Nanobody variants against 3-dehydroquinate dehydratase

Target, 3-dehydroquinate dehydratase from Fibrobacter: MPTDSQKYLVGLVSPETLTAAESEELHPARIDFESCDILEIRYDFFDESEWQGLSARIRKLVPKAIQLGTIRLKRDGGTFPDARAIERLGLFEQILNASDVPEWLDLERDCLHDYDKLRELAAPKGVKILISEHNFTRIPTDLELKNYLTDVKRVKADGIKIAAMSNSDDDCSRLYKFAKRAKGFKFIAAFGMGETGKISRIWSLKEGANLTYGSIGKAAAPGQIDVALMRKAIDRLENTTSQIELSSFLNIF

Starting nanobody, numbered sequentially rather than by an antibody scheme: EVQLVESGGGVVQPGGSLRLSCAASGFTIDDYFMYWYRQAAGIERELIASILIGDSTNYVDSVKGRFTISRDNSENTMYLQMNSLRAEDTGLYYCASLYFIGGNPYDFYMYWGQGTLVTVSS

Backbone model:
Amino acid sequence: MPTDSQKYLVGLVSPETLTAAESEELHPARIDFESCDILEIRYDFFDESEWQGLSARIRKLVPKAIQLGTIRLKRDGGTFPDARAIERLGLFEQILNASDVPEWLDLERDCLHDYDKLRELAAPKGVKILISEHNFTRIPTDLELKNYLTDVKRVKADGIKIAAMSNSDDDCSRLYKFAKRAKGFKFIAAFGMGETGKISRIWSLKEGANLTYGSIGKAAAPGQIDVALMRKAIDRLENTTSQIELSSFLNIF
Amino acid sequence: EVQLVESGGGVVQPGGSLRLSCAASGFTIDDYFMYWYRQAAGIERELIASILIGDSTNYVDSVKGRFTISRDNSENTMYLQMNSLRAEDTGLYYCASLYFIGGNPYDFYMYWGQGTLVTVSS
């Protein structure tokens, strides 16, 4: 079980990286999966005919990893059609009826009206629920972040996540404040996206978060950090005293 | 290959109007988040408007009520209608897009056009 001091690194599983990791034990994708504490099953990346088998398939490959199941809508940066959003509760039910299921599910904030029904399906299997929000334009205001926190506390969700586009060197400070206010959730993720948000993927773990996300494989976008480098940075984080020191470490590697 | 090409900039008097266009190629604009930014001389680019998947629009306060962002998916083109222009609206206007790699919200590029100049002067 997680402790308050434990930090969790999430990596996203795709069809290509899963197949590569299965093909040989020393494949870079396999090593990246083993760098993660949590593997996110992005169901929207896979054919629906495969969905009920994915948890078992990944468990065979990386039995120690916690699994987080996600059907990500296009409006939140995924590939699942927004027109099919109403189907997701029934699709989660099908996922939860498999013989092997993820320990966590992601539910987007704009679908909170489905939370109680999803919890009824998930709770008998011990499955926890992470509420997520993305802002692809800006870091929300302090008031907007407080309102998000209130909404998620009201439904009594198990975890909370915000990922938001950073547009300046100092706007991630609002996310750190949010993470501190979110104390009490099992998982807390709050980081900036884009180039100026890069440092916050790790520094948020010093500022109240305990969950963060990295890329499996080479980081392809500004502000992404691959999971192997993130693992190294997280492992030394207690001895890292400033964001400047952290930034220097990330740039060297 | 992704390209964004702005057009429609020019010189206009205060209180006038302009319509900017952003023609996209290499992707379909209705699948992506699209933005207008502006940059005045000596200042960093600032976001002024966005149109998200599902056509949700957002504006900064300084342009709200005067500017309208829209898109025409059949022409793969985004627009910015600018009314009641002021001297402080002078600058380079850029369109931009978030382009998600493999549908991953944490693995994306921001693609930029070359900009179109808007000058508001008497």

Every structure and every change in binding described here is a computed prediction, not a measurement.

1. Q: Does P105Q weaken or strengthen the binder's grip on the target? A: It strengthens the predicted grip. In CDR3, P105 rests against target residues G77 and F136. Glutamine keeps both contacts and adds hydrogen bonds to target R42 and H134, plus a backbone-to-backbone bond with G77. Proline has neither a polar side chain nor a backbone NH, so these new bonds probably explain the gain. This variant becomes the reference, the best design so far, on which further mutations are made.

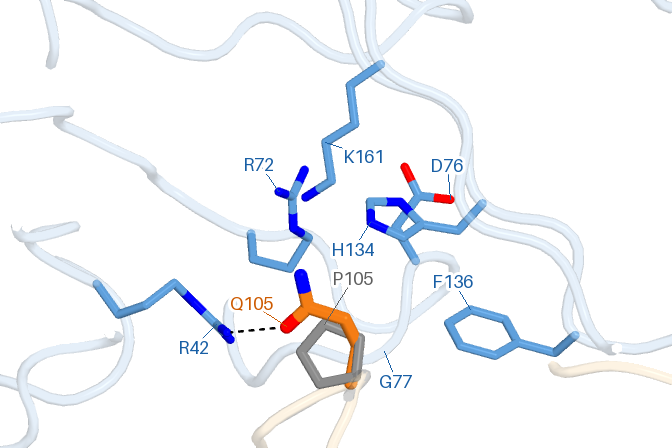
P105Q is shown with the old side chain in gray, the new one in orange, and target residues including R42, G77, H134 and F136 in blue. Only one of the repeated predictions is pictured each time, with dashes for its possible hydrogen bonds; the discussion ignores those that don't recur across predictions.

2. Q: Should I expect Y106I to boost binding? A: No, expect a steep decline. Y106 in CDR3 lies against the target's strand residues L12, H134, F191, M193 and Y213, and hydrogen bonds to H134 and K161. With isoleucine, the binder cannot be placed reliably on the target. The shorter, branched side chain presumably cannot fill this site, and it has no hydroxyl for the polar partners. The reference keeps Y106.

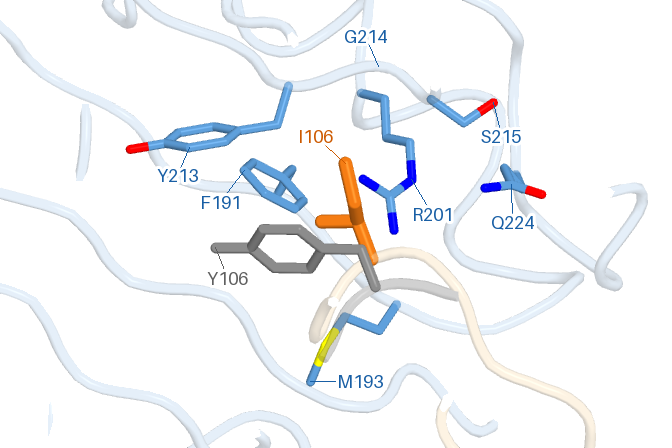
Y106I is shown with target residues including F191, M193, Y213 and Q224.

3. Q: Does N104S+Q105P reduce how well the binder holds onto the target? A: Yes, the predicted hold is reduced. CDR3 position 104 only grazes the target as either asparagine or serine. Restoring proline at 105 removes the hydrogen bonds to target R42, H134 and G77. Variant 1 suggests that this reversal accounts for the decline, while the effect of N104S alone is unknown. Neither mutation is kept.

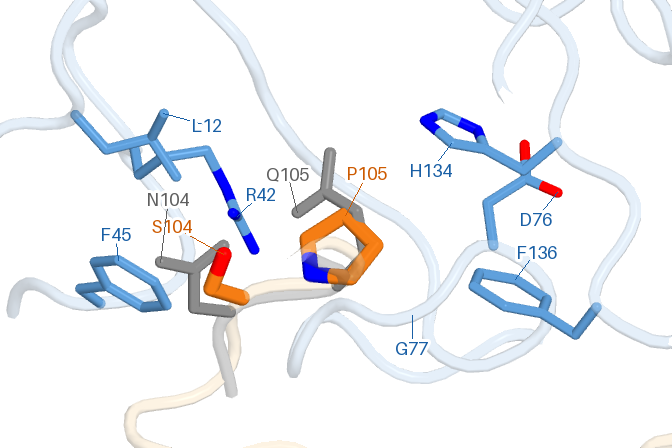
N104S+Q105P is shown with target residues including R42, F45, G77 and H134.

4. Q: Good or bad for binding: L98M+G103M? A: Good, by prediction. Both sit in CDR3. M98 touches target F136 and M165, as leucine does. G103 offers a backbone hydrogen bond to target R42, whereas M103 lies against S14 and F45. Nearby, binder Q105 gains a bond to target R72 but loses its backbone bond with G77. Added nonpolar contact may help, though neither mutation can be credited alone. Both enter the reference.

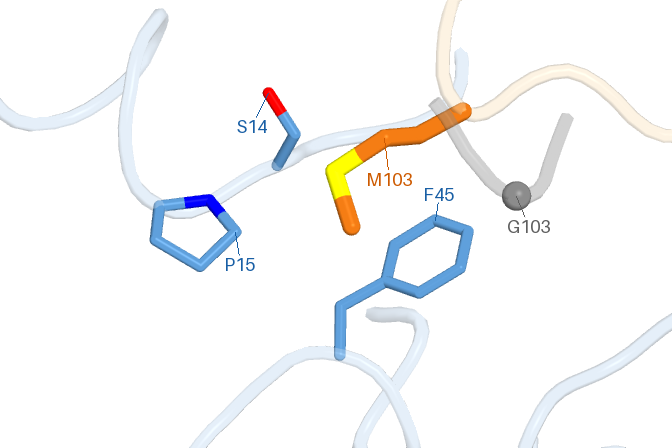
G103M is shown near target S14, P15 and F45, with the old binder laid onto the new pose.

5. Q: If D107I were adopted, would it be worth keeping for binding purposes? A: No, predicted binding declines sharply. D107 in CDR3 forms a salt bridge with R201 on a target helix and touches Q224. Isoleucine touches target S215 and Q224 but cannot pair with a charge, and binder N58, M103 and N104 each lose contact as well. Leaving the arginine without its acidic partner is the likely main cost. D107 stays.

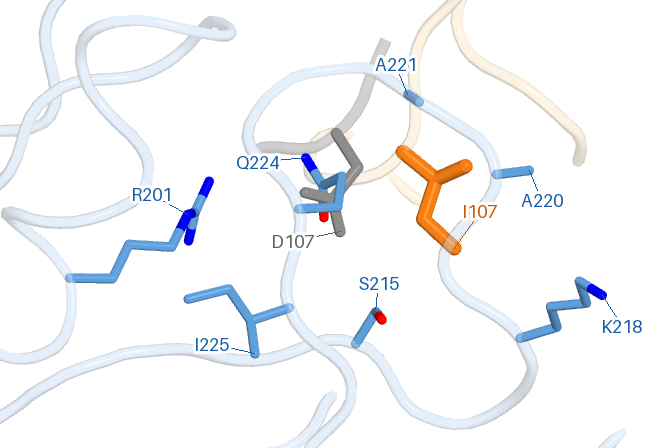
D107I is shown with target residues including R201, S215 and Q224.

6. Q: Does M103V weaken or strengthen the grip? A: Neither, the modelled grip is essentially unchanged. Valine meets the same target residues as methionine, S14 and F45, which suggests that a smaller nonpolar side chain serves equally well at this CDR3 position. The salt bridge between binder D31 and target K74 disappears with no evident net cost. The reference retains M103.

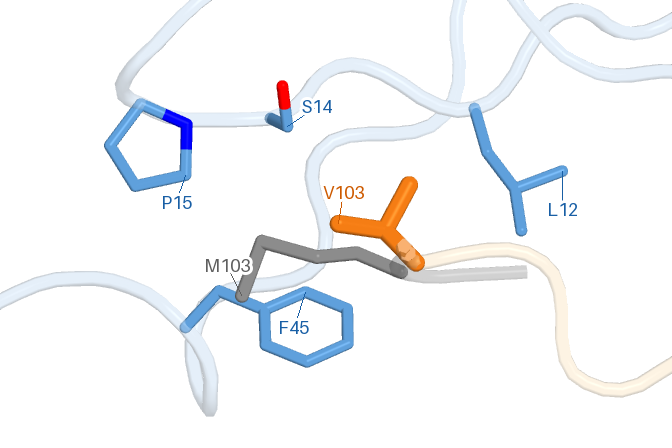
M103V is shown with target L12, S14, P15 and F45.

7. Q: Should I expect Y106N+F108R to boost binding? A: No, expect a large decline. In the reference, binder Y106 nestles among the target's strands and hydrogen bonds to K161, while its CDR3 neighbor F108 covers target M165, M193 and G194. The variant yields no trustworthy bound arrangement. A small amide and a charged side chain probably suit this largely nonpolar surface poorly, but their separate costs are unknown. Both aromatic residues stay.

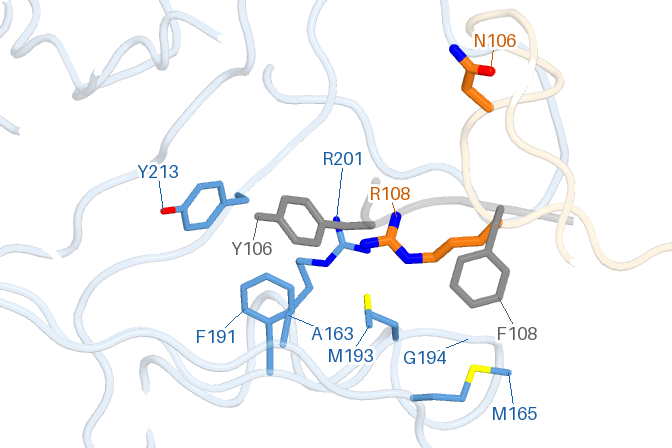
Y106N+F108R is laid onto the earlier design's pose, near target residues including M165, F191, M193 and Y213.

8. Q: Does F33Y reduce how well the binder holds on? A: Yes, the computed hold is reduced. F33 in CDR1 leans on target F136. Tyrosine preserves that contact and adds a hydrogen bond to the backbone of target R75, while binder Y37 and M110 gain contacts with target N167 and M165, respectively. These gains do not explain the decline, and they show that an extra hydrogen bond need not improve a design. The reference is unchanged.

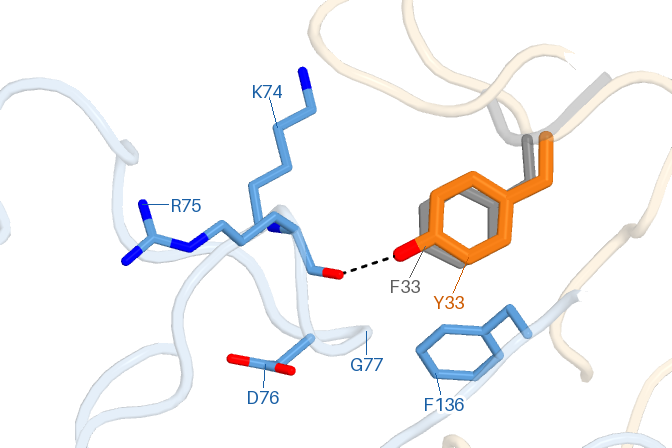
F33Y is shown with target residues including K74, R75 and F136.

9. Q: Good or bad for binding: M98A? A: Bad, according to the prediction. M98 in CDR3 reaches target F136 and M165, whereas alanine makes no lasting contact. A methyl group is probably too short to span the gap to this nonpolar patch, and a new hydrogen bond from binder N104 to the backbone of target G214 does not make up the loss. M98 stays.

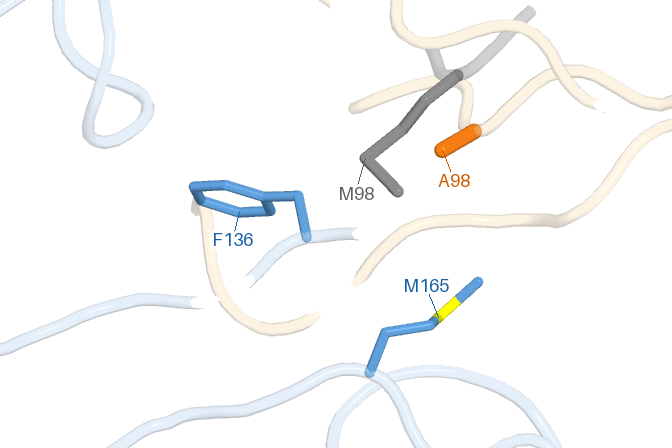
M98A is shown with target F136 and M165.

10. Q: If Y35I were adopted, would it be worth keeping? A: No, predicted binding falls a long way. Y35 in CDR1 hydrogen bonds to the backbone of F136 in a target loop. With isoleucine, the binder's placement becomes uncertain. Isoleucine has neither tyrosine's reach nor its hydroxyl, so the mutation plausibly removes an anchor to that loop. The reference keeps Y35.

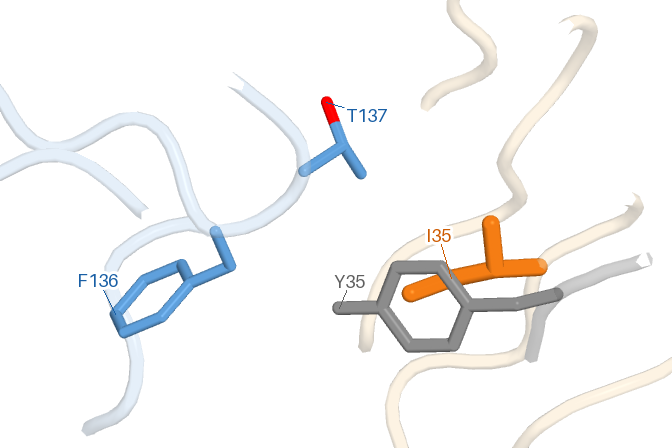
Y35I is shown with target F136 and T137.

11. Q: Does Q105A+F108L weaken or strengthen the grip? A: It greatly weakens the predicted grip. In the reference's CDR3, Q105 hydrogen bonds to target R42, R72, H134 and the backbone of D76, and F108 sits against target M165, M193 and G194. No dependable complex emerges for the variant. Alanine cannot make side-chain hydrogen bonds and leucine lacks a broad, flat ring, so either or both could be responsible. Neither is carried forward.

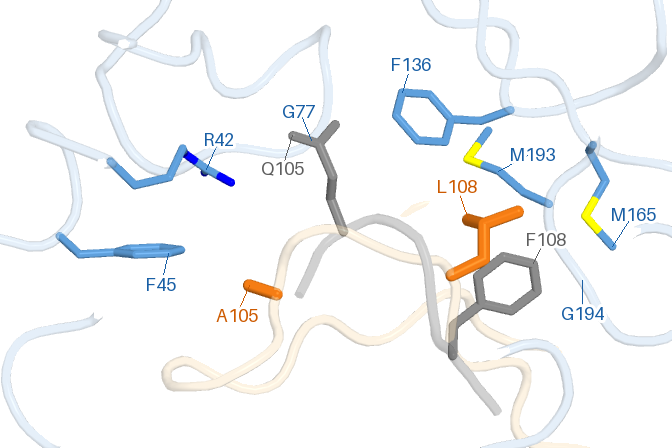
Q105A+F108L is shown with target residues including R42, G77, M165 and M193.

12. Q: Should I expect F33N to boost binding? A: Yes, a boost is predicted. Asparagine at this CDR1 position only brushes target F136, on which phenylalanine rests. Elsewhere, binder Y35 gains contact with target M165, and binder N58 gains a hydrogen bond to target T137. A smaller residue may let its neighbors settle more favorably, an inference that also fits the decline with the bulkier F33Y. F33N joins the reference.

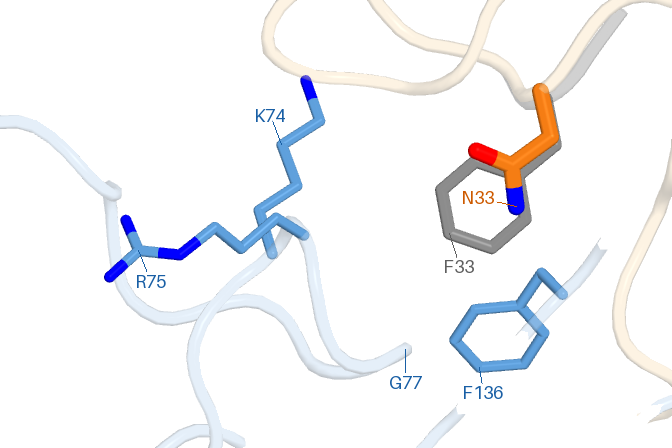
F33N is shown with target K74, R75, G77 and F136.

13. Q: Does Y35Q+S50I reduce the binder's hold on the target? A: Yes, the predicted hold is greatly reduced. Binder Y35 bonds to the backbone of target F136 and touches M165, while S50 in CDR2 hydrogen bonds to target T137. The variant has no convincing bound position. Glutamine may fall short of tyrosine's reach, and isoleucine replaces a small hydroxyl-bearing side chain with nonpolar bulk, but the two effects cannot be separated. The reference stands.

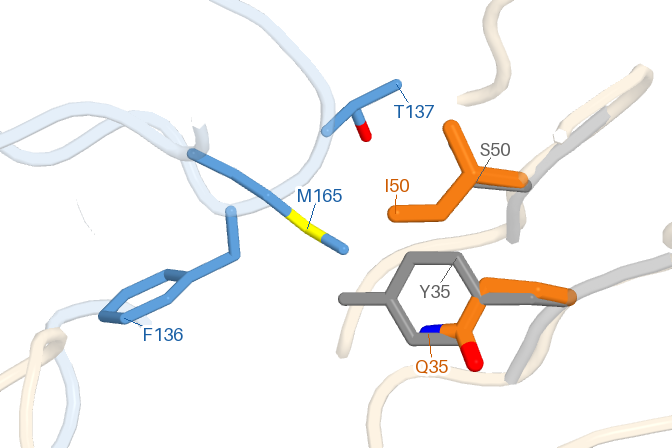
Y35Q+S50I is laid onto the earlier design's pose, beside target F136, T137 and M165.

14. Q: Good or bad for binding: F100M? A: Bad, as modelled. At this CDR3 position, both side chains touch target G77 and F136. Binder L47 gains contact with target N167, and binder D31 loses its close fit against target K74. The contacts give no clear explanation, although a rigid ring may fit these target loops better than a flexible chain. F100 stays.

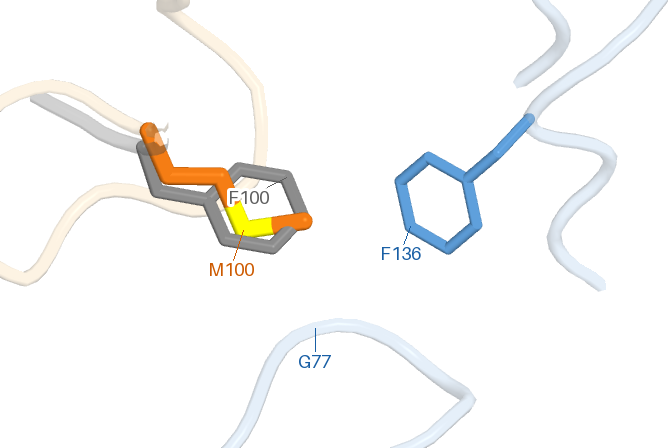
F100M is shown with target G77 and F136.

15. Q: If Q105W were adopted, would it be worth keeping? A: No, binding is expected to decline severely. Q105 in CDR3 hydrogen bonds to target R42, R72, H134 and the D76 backbone, and with tryptophan the complex cannot be modelled with confidence. The indole is probably too bulky, and it lacks the amide oxygen that can accept bonds from arginine. The reference keeps Q105.

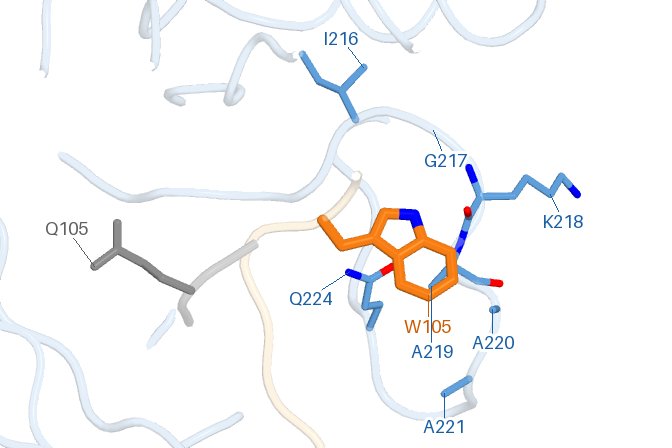
Q105W is laid onto the earlier design's pose, with target residues including I216, K218, A220 and Q224.

The best design overall carries F33N+L98M+G103M+P105Q and is predicted to bind far better than the start, with a confidently modelled interface.

Its sequence: EVQLVESGGGVVQPGGSLRLSCAASGFTIDDYNMYWYRQAAGIERELIASILIGDSTNYVDSVKGRFTISRDNSENTMYLQMNSLRAEDTGLYYCASMYFIGMNQYDFYMYWGQGTLVTVSS

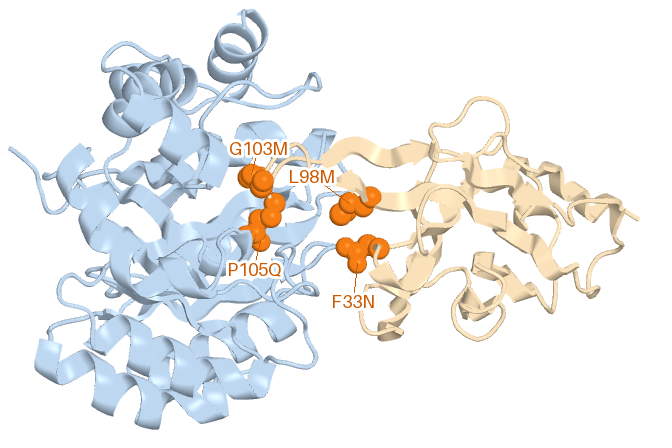
The whole final complex is shown with the target in pale blue, the binder in pale orange, and the side chains that differ from the start as orange spheres.

Against this target, the predictions favor a CDR3 that combines aromatic contact with well-placed polar groups. Binder Y106 sits against the target's strands and bonds to K161, while binder F108 covers target M165 and M193. Glutamine at binder position 105 suits the polar cluster of target R42, R72 and H134, and an acidic residue at 107 pairs with target R201. Around target F136, the preferred binder residues are a long nonpolar side chain at 98 and phenylalanine at 100. Binder position 103 accepts either methionine or valine against target F45.

Outside CDR3, the predictions favor tyrosine at binder position 35, bonded to the backbone of target F136, and asparagine over an aromatic ring at 33. Binder S50 and N58 supply hydrogen bonds to target T137 in the best design. The binder changes to avoid are removing the tyrosine at 35 or 106, losing the charge at 107, shortening 98 to alanine, trading the ring at 100 for methionine, and putting proline or tryptophan at 105.